# Side-chain requirements of a minibinder for a YlxR domain protein

The surface that the binder covers on its target, a YlxR domain-containing protein from Alphaproteobacteria, is built from short strands, their adjoining loops and a helical face. Nonpolar side chains lie there among acidic and basic ones. The starting design, a 65-residue minibinder, meets this surface with its second and third helices. All structures and binding effects described here come from prediction rather than measurement.

Target sequence: MTRGGRNDAKDEPERKCIVSGESQPKGGLIRFVLGPDDMVVPDLLGRLPGRGIYVAADRAALTKAAAKGLFARAARAPAKAPADLAAMVEALLVRRVLDLLSLARKAGDAVTGYEKVKDWLVKGTATVLIQASDGSERGKSKLRPPEKTGLFIGCLTAQEMGLAFGREHAIHGALAAGGLSDRVVEEAARLAGLRGGAGQQDGGETAGEDTKTA

Starting binder sequence: MTKKEAIEYLEKQKEKAPEKFKPLADEILQEAKGGPEESAKLIVVQFEFYLKMFEEFQKAKKENQ

Predicted starting complex, target first:
């Protein structure tokens, strides 16, 4: 019943987070490998060779893993993480999300601007609503995530969204269906995990979390 | 940036990179070569980030020991 009729809808492989000790789908985890000179390297594409070490996409978890030597314990080998690992991973995720969003825009699968976003929502073209985390609550309450998907990205600042759309700032955005849009949602969920902490659930694409305004 | 341009760039940056970084650079380069056209810019950004991270890590390691 949780397995759709196609492989793309089935369960993701699960991995154990070395901080919590709990297994969860890989989409909520960040893969790390040992790199040169025993440096712990975040592997966001998932293709670097070596045994994967997984940590939940969560600032506290990453900070604890780096500070408590949990990578070395998990690897059973020397492994060192930068002191600011969580900040580095966040910066990398921001850049990836913005680059994916920019690619989606160039493909015609992303728009910005209140009126264009509203039009896409009304027409059913939008599968994802994006709103800046630092936008006014009143302005953000005027639009709601698409009913058929419920997908929402609220973890980017107006300045960050602006960069993706070629503006100084952007408050509202939308994605149409597509492979690039799926990747934006996936990576933005990890970023939301790092930015949200307790009480922020934008990274959940599961049942029970319809939407939320950031 | 095309895939071919990205691969050329990465090869040049690998040649300039510290010797200890080159094995990781090779893995990233292989990912670029085996991946789709639209991933090229993402992989270049990832390479530059890892190189900077490695260089800062090396500096911090020496300064702290």
């Amino acid at each position: 019943m949780t397995r759709g009729g196609r492989n793309d809808a089935k369960d993701e492989p699960e991995r154990k987070c070395i901080v919590s000790g709990e297994s969860q789908p890989k989409g909520g985890l960040i893969r790390f490998v040992l790199g040169p000179d025993d440096m712990v390297v975040p592997d966001l594409l998932g293709r670097l060779p070596g045994r994967g070490i997984y940590v939940a996409a969560d600032r506290a978890a990453l900070t604890k893993a780096a500070a408590k030597g949990l990578f070395a314990r998990a690897a059973r080998a020397p492994a060192k993480a930068p002191a600011d690992l969580a900040a580095m991973v966040e910066a990398l995720l921001v850049r990836r999300v913005l680059d994916l969003l920019s690619l989606a825009r160039k493909a015609g699968d992303a728009v910005t601007g209140y009126e264009k976003v509203k039009d896409w929502l009304v027409k059913g073209t939008a599968t994802v609503l994006i709103q800046a985390s630092d936008g006014s609550e009143r302005g953000k309450s005027k639009l709601r995530p698409p009913e058929k998907t419920g997908l929402f990205i609220g973890c980017l600042t107006a300045q960050e969204m602006g960069l993706a759309f070629g503006r100084e700032h952007a408050i509202h955005g939308a994605l149409a269906a597509g492979g690039l849009s799926d990747r934006v949602v996936e990576e933005a969920a990890r970023l939301a995990g790092l930015r949200g902490g307790a009480g922020q659930q934008d990274g959940g694409e599961t049942a029970g979390e319809d939407t939320k305004t950031a | 940036m095309t895939k071919k341009e990205a691969i050329e760039y990465l090869e040049k940056q690998k040649e300039k990179a510290p010797e200890k970084f080159k094995p990781l650079a090779d893995e990233i380069l292989q990912e670029a070569k085996g991946g789709p056209e639209e991933s090229a810019k993402l992989i270049v950004v990832q390479f530059e980030f890892y190189l900077k991270m490695f260089e800062e890590f090396q500096k911090a390691k020496k300064e702290n020991q």

Each mutant is made from the running best and compared with it. Changes always refer to binder residues.

## The strands and their neighbouring loops

F54R, in the third helix, is predicted to destabilize the complex greatly. The original phenylalanine rests against target P36 and M39, whereas the arginine mutant cannot be placed on the target with confidence. A charged group is probably a poor substitute for a broad ring on this nonpolar patch.

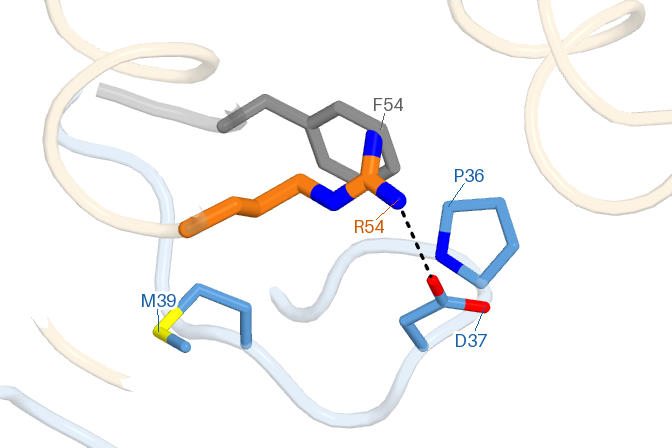
The F54R change beside target P36, D37 and M39, with the old side chain gray, the new one orange and target residues blue. The close-ups each come from a single predicted structure, whose polar contacts are dashed; a bond that most other predictions lack is treated as absent in the text.

Together, S39Y and Y50W, also in the third helix, are predicted to cause a large destabilization. Binder S39 has no persistent contact, while binder Y50 lies against target V41 and P42 and hydrogen-bonds to the P42 backbone. No reliable binding arrangement emerges for the mutant. Tryptophan lacks the tyrosine hydroxyl and both changes add bulk, but their effects cannot be separated.

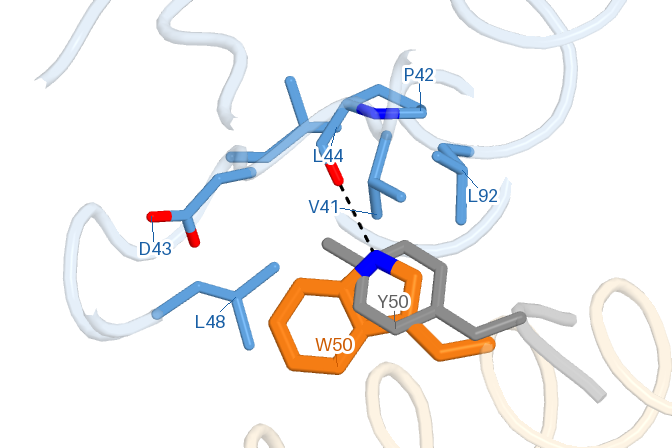
The Y50W change with target V41, P42, D43, L44, L48 and L92.

With E31P, in the second helix, the complex is again predicted to be far less stable. The glutamate lies against target L45 and R47, and the proline mutant has no dependable docked structure. Proline cannot donate a backbone hydrogen bond, so it may distort the helix as well as remove these contacts.

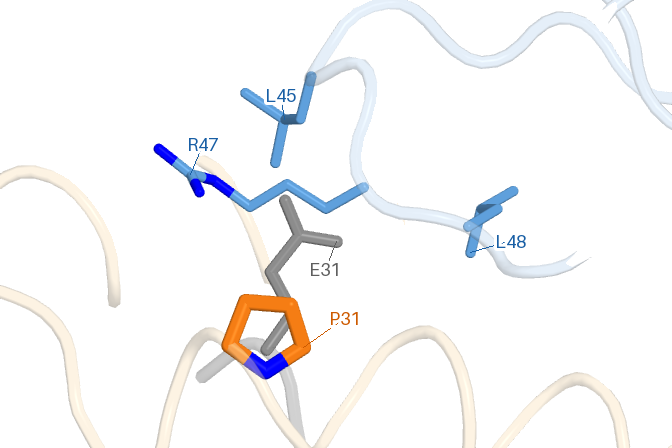
The E31P change, overlaid on the earlier design's pose, with target L45, R47 and L48.

Y50R is predicted to destabilize the complex severely, and it leaves the binder's placement uncertain. Made alone, this change suggests that a flexible, charged side chain cannot reproduce the tyrosine's combination of ring packing on target V41 and P42 with a backbone hydrogen bond.

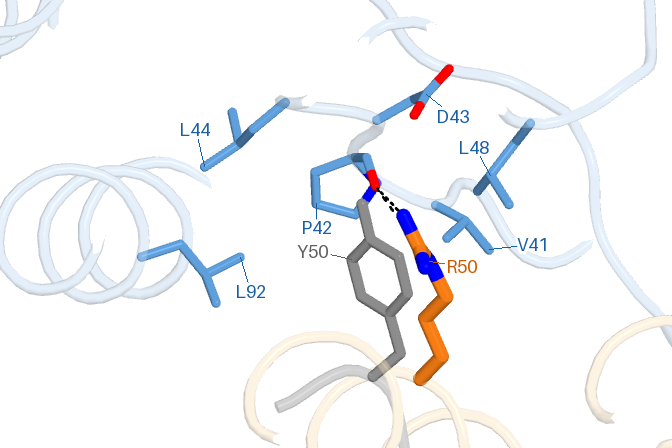
The Y50R change among target V41, P42, D43, L44, L48 and L92.

A large destabilization is also predicted for K61E, near the end of the third helix. The lysine forms a salt bridge with target D37, and the mutant yields no trustworthy model of the complex. Reversing the charge plausibly turns attraction into repulsion. The starting design remains the running best.

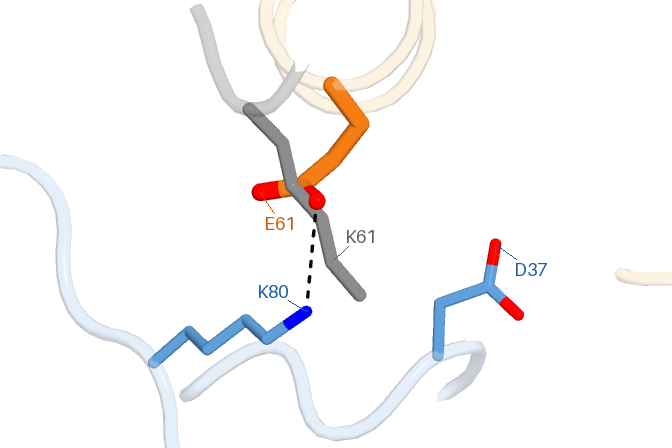
The K61E change near target D37 and K80.

## The arginine cluster

S39D is predicted to stabilize the complex and becomes the running best. Where serine had no lasting partner, aspartate touches target L45 and forms salt bridges with R47, R96 and R183. Nearby, binder E38 also pairs with target R183. Placing a negative charge among these arginines probably outweighs the accompanying drawbacks: binder E31 now approaches the like charge of target D43, and binder M53 loses contact with target P42.

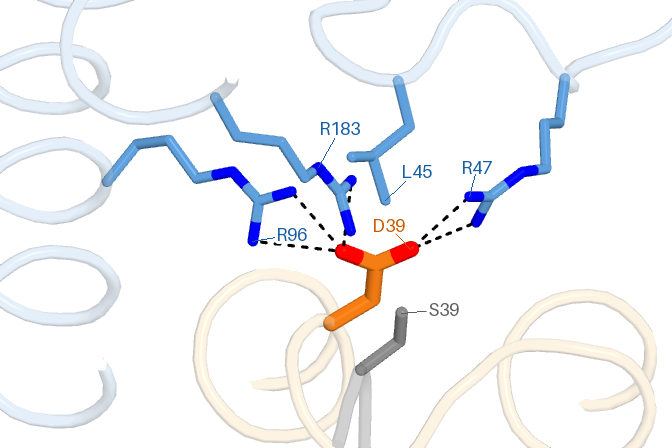
The S39D change with target L45, R47, R96 and R183.

## Around target P36 and D37

Q58G leaves predicted stability essentially unchanged and is not carried forward. The glutamine hydrogen-bonds to target D37, while glycine makes no sustained contact. That bond appears dispensable, perhaps because water can satisfy the same polar groups.

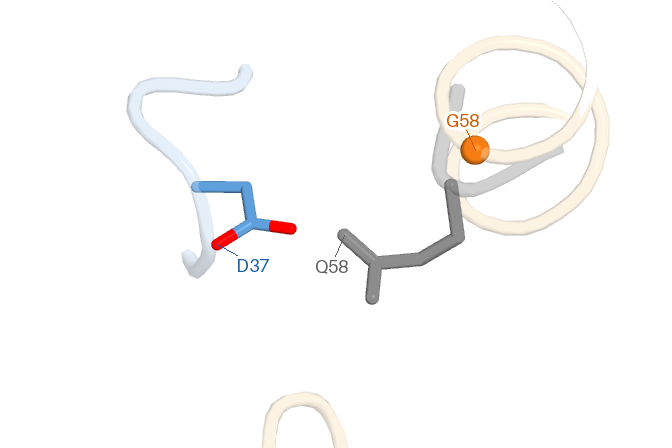
The Q58G change next to target D37.

The pair L24M and F57Q is predicted to stabilize the complex, and both changes enter the running best. In the second helix, leucine touches target P36 and L48, whereas methionine lies along G35, P36 and V41. In the third, phenylalanine contacts target M39, K80 and P82; glutamine keeps the K80 contact and hydrogen-bonds to the D37 backbone. Binder F21 also gains target P36 and binder Y50 gains target L48, although binder E31 leaves target L45. A flexible nonpolar chain and a new hydrogen bond could each help, so neither change can be credited alone.

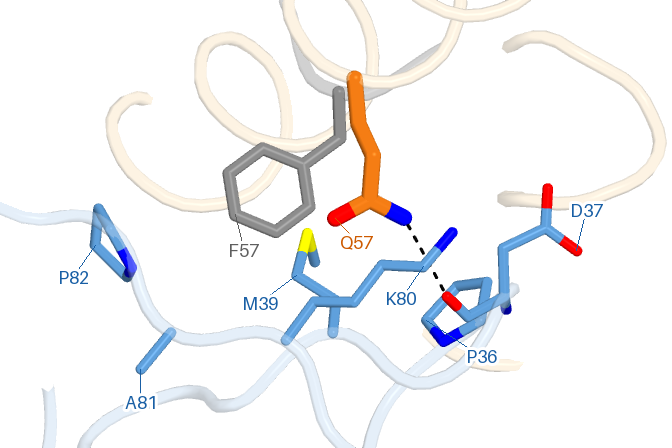
The F57Q change with target P36, D37, M39, K80, A81 and P82.

## Nonpolar patches on the strands and helical face

Combining M24T with L42Q is predicted to destabilize the complex sharply. The short threonine only grazes target P36, giving up methionine's contacts with G35 and V41. Binder L42, in the third helix, sits against target L44, L45 and R96, and glutamine retains only L45 and R96. Contacts of binder F21 with target P36 and of binder Q57 with target K80 also disappear. Both changes introduce polarity at nonpolar surfaces, and either could be responsible.

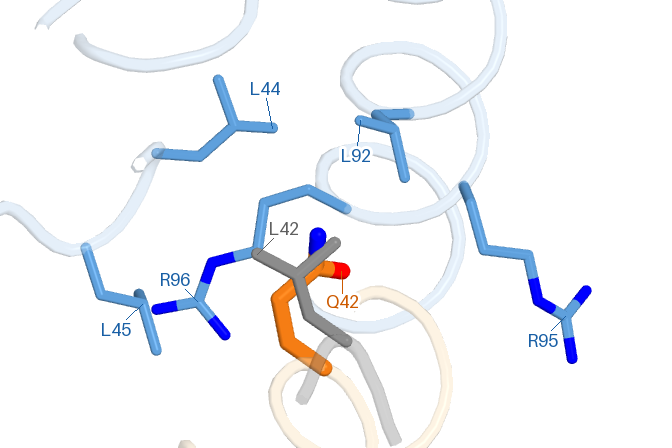
The L42Q change with target L44, L45, L92, R95 and R96.

For F54I, the predicted destabilization is large. Isoleucine still touches target M39 but no longer reaches P36. Although binder K20 now rests on target D37, binder M24, Q57 and Q58 lose interactions with target V41, K80 and D37, respectively. Since arginine and isoleucine both fare poorly, this position seems to need the ring's size and shape as well as its nonpolar character.

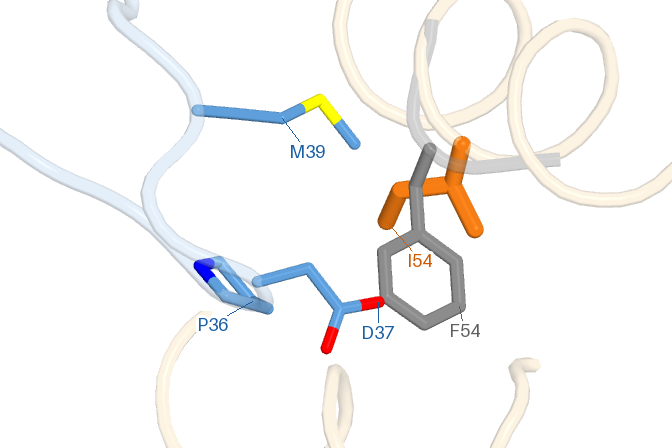
The F54I change beside target P36, D37 and M39.

E31R with L42V is predicted to make the complex much less stable. Arginine removes the unfavorable pairing of binder E31 with target D43, but itself lies against the positive R47. Valine keeps target L45 and R96 while losing L44. Binder Q46 loses its hydrogen bond to the target L44 backbone, and binder F21 and Q57 again lose their contacts with target P36 and K80. Charge repulsion, reduced packing or both could explain the result.

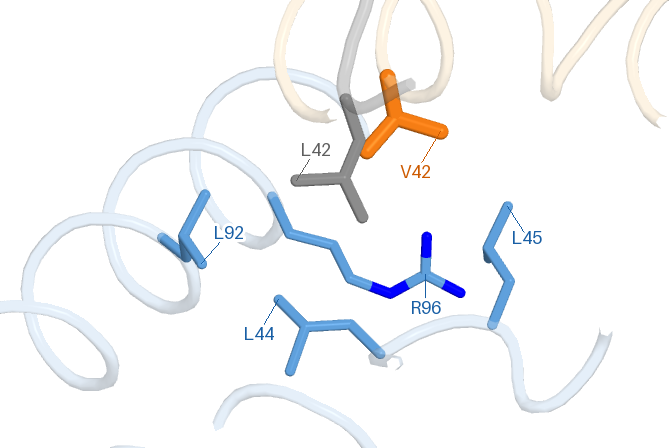
The L42V change with target L44, L45, L92 and R96.

L42F, predicted to stabilize the complex, is carried into the running best. Phenylalanine preserves leucine's contacts with target L44, L45 and R96 and extends to L92 and R95. The gain comes despite binder K41 losing its salt bridge with target D99 and binder E38 moving off target R183. The larger ring probably fills the space between loop and helix more completely, consistent with the poor results of mutants carrying valine or glutamine here.

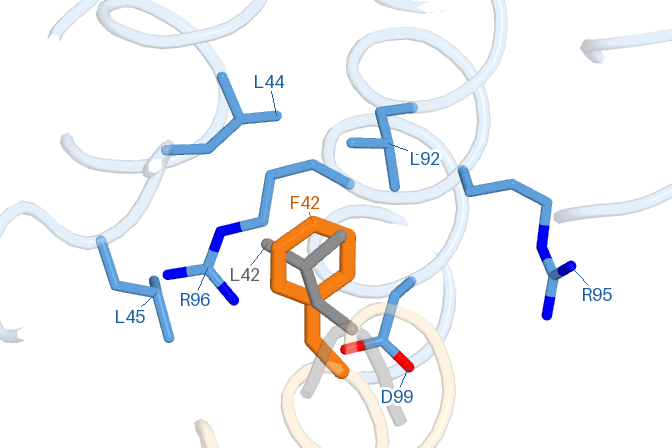
The L42F change among target L44, L45, L92, R95, R96 and D99.

## Charged and peripheral contacts

K61R has no appreciable effect on predicted stability, so lysine is retained. Both side chains form a salt bridge with target D37 while lying near the positive K80. Set beside the glutamate mutant, this suggests that charge matters more here than shape.

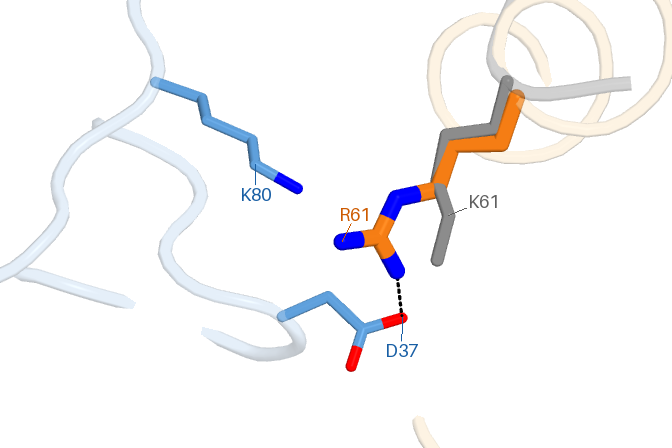
The K61R change near target D37 and K80.

D39I with V45W is predicted to destabilize the complex, and the pair is set aside. Isoleucine touches target L45 and R47 but cannot maintain aspartate's salt bridges with R47 and R96. Tryptophan, in the third helix, adds target L92 to valine's contact with R95. Meanwhile, binder F42 loses target L92 and binder Q46 loses its bond to the target L44 backbone. The missing charge is a plausible cause, though crowding by tryptophan may also contribute.

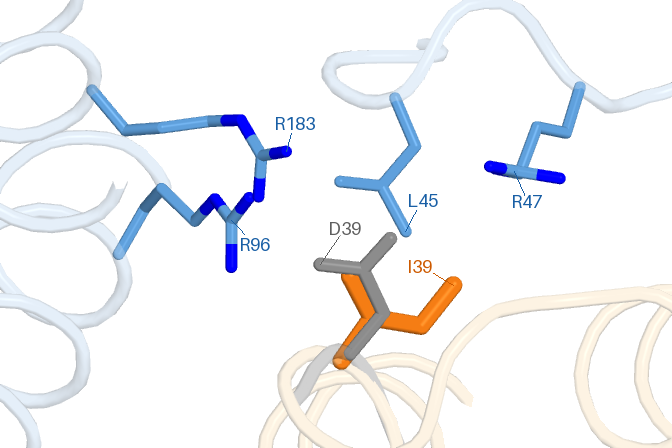
The D39I change with target L45, R47, R96 and R183.

Predicted stability is about the same with E27S, which is not kept. At this position in the second helix, glutamate and serine both touch target P49, suggesting that the contact needs neither a long side chain nor a charge.

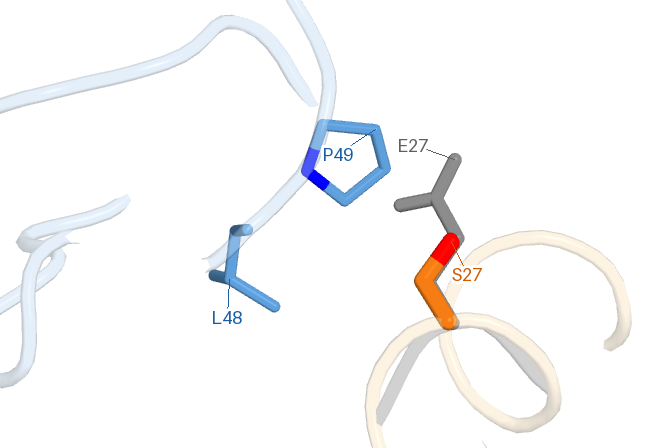
The E27S change beside target L48 and P49.

## What the target asks of a binder

The best design overall carries L24M, S39D, L42F and F57Q, and is predicted to form a far more stable complex than the starting design, with a confidently modelled interface.

Final binder sequence: MTKKEAIEYLEKQKEKAPEKFKPMADEILQEAKGGPEEDAKFIVVQFEFYLKMFEEQQKAKKENQ

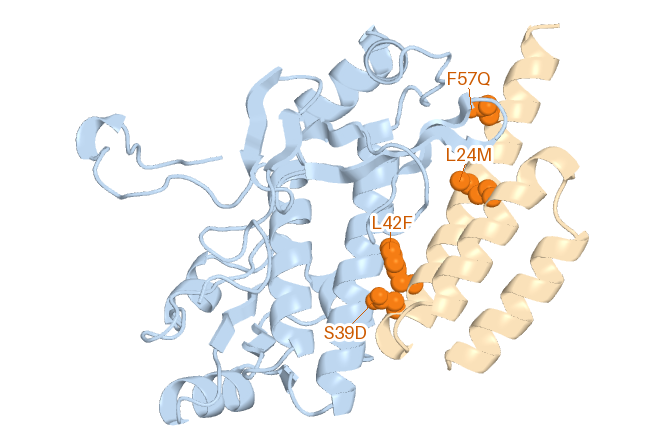
The final complex, with the target pale blue, the binder pale orange and side chains that differ from the start as orange spheres.

The predictions favor aromatic side chains along the binder's third helix: F42 between target L44, L45 and L92, Y50 against target V41 and P42 with its backbone hydrogen bond, and F54 over target P36 and M39. Binder F49 and M53 add nonpolar contacts around target M88, though neither is varied here.

Around this core, they favor an acidic residue at binder position 39, facing target R47 and R96, and lysine or arginine at binder position 61, facing target D37. Binder M24 and Q57 are supported as a pair, while binder positions 27 and 58 tolerate the smaller residues tried.

The predictions argue against arginine at binder positions 50 and 54, isoleucine at 54, proline at 31 and a negative charge at 61. Smaller or polar residues at binder positions 24 and 42 also look unfavorable, although that evidence comes only from combined changes.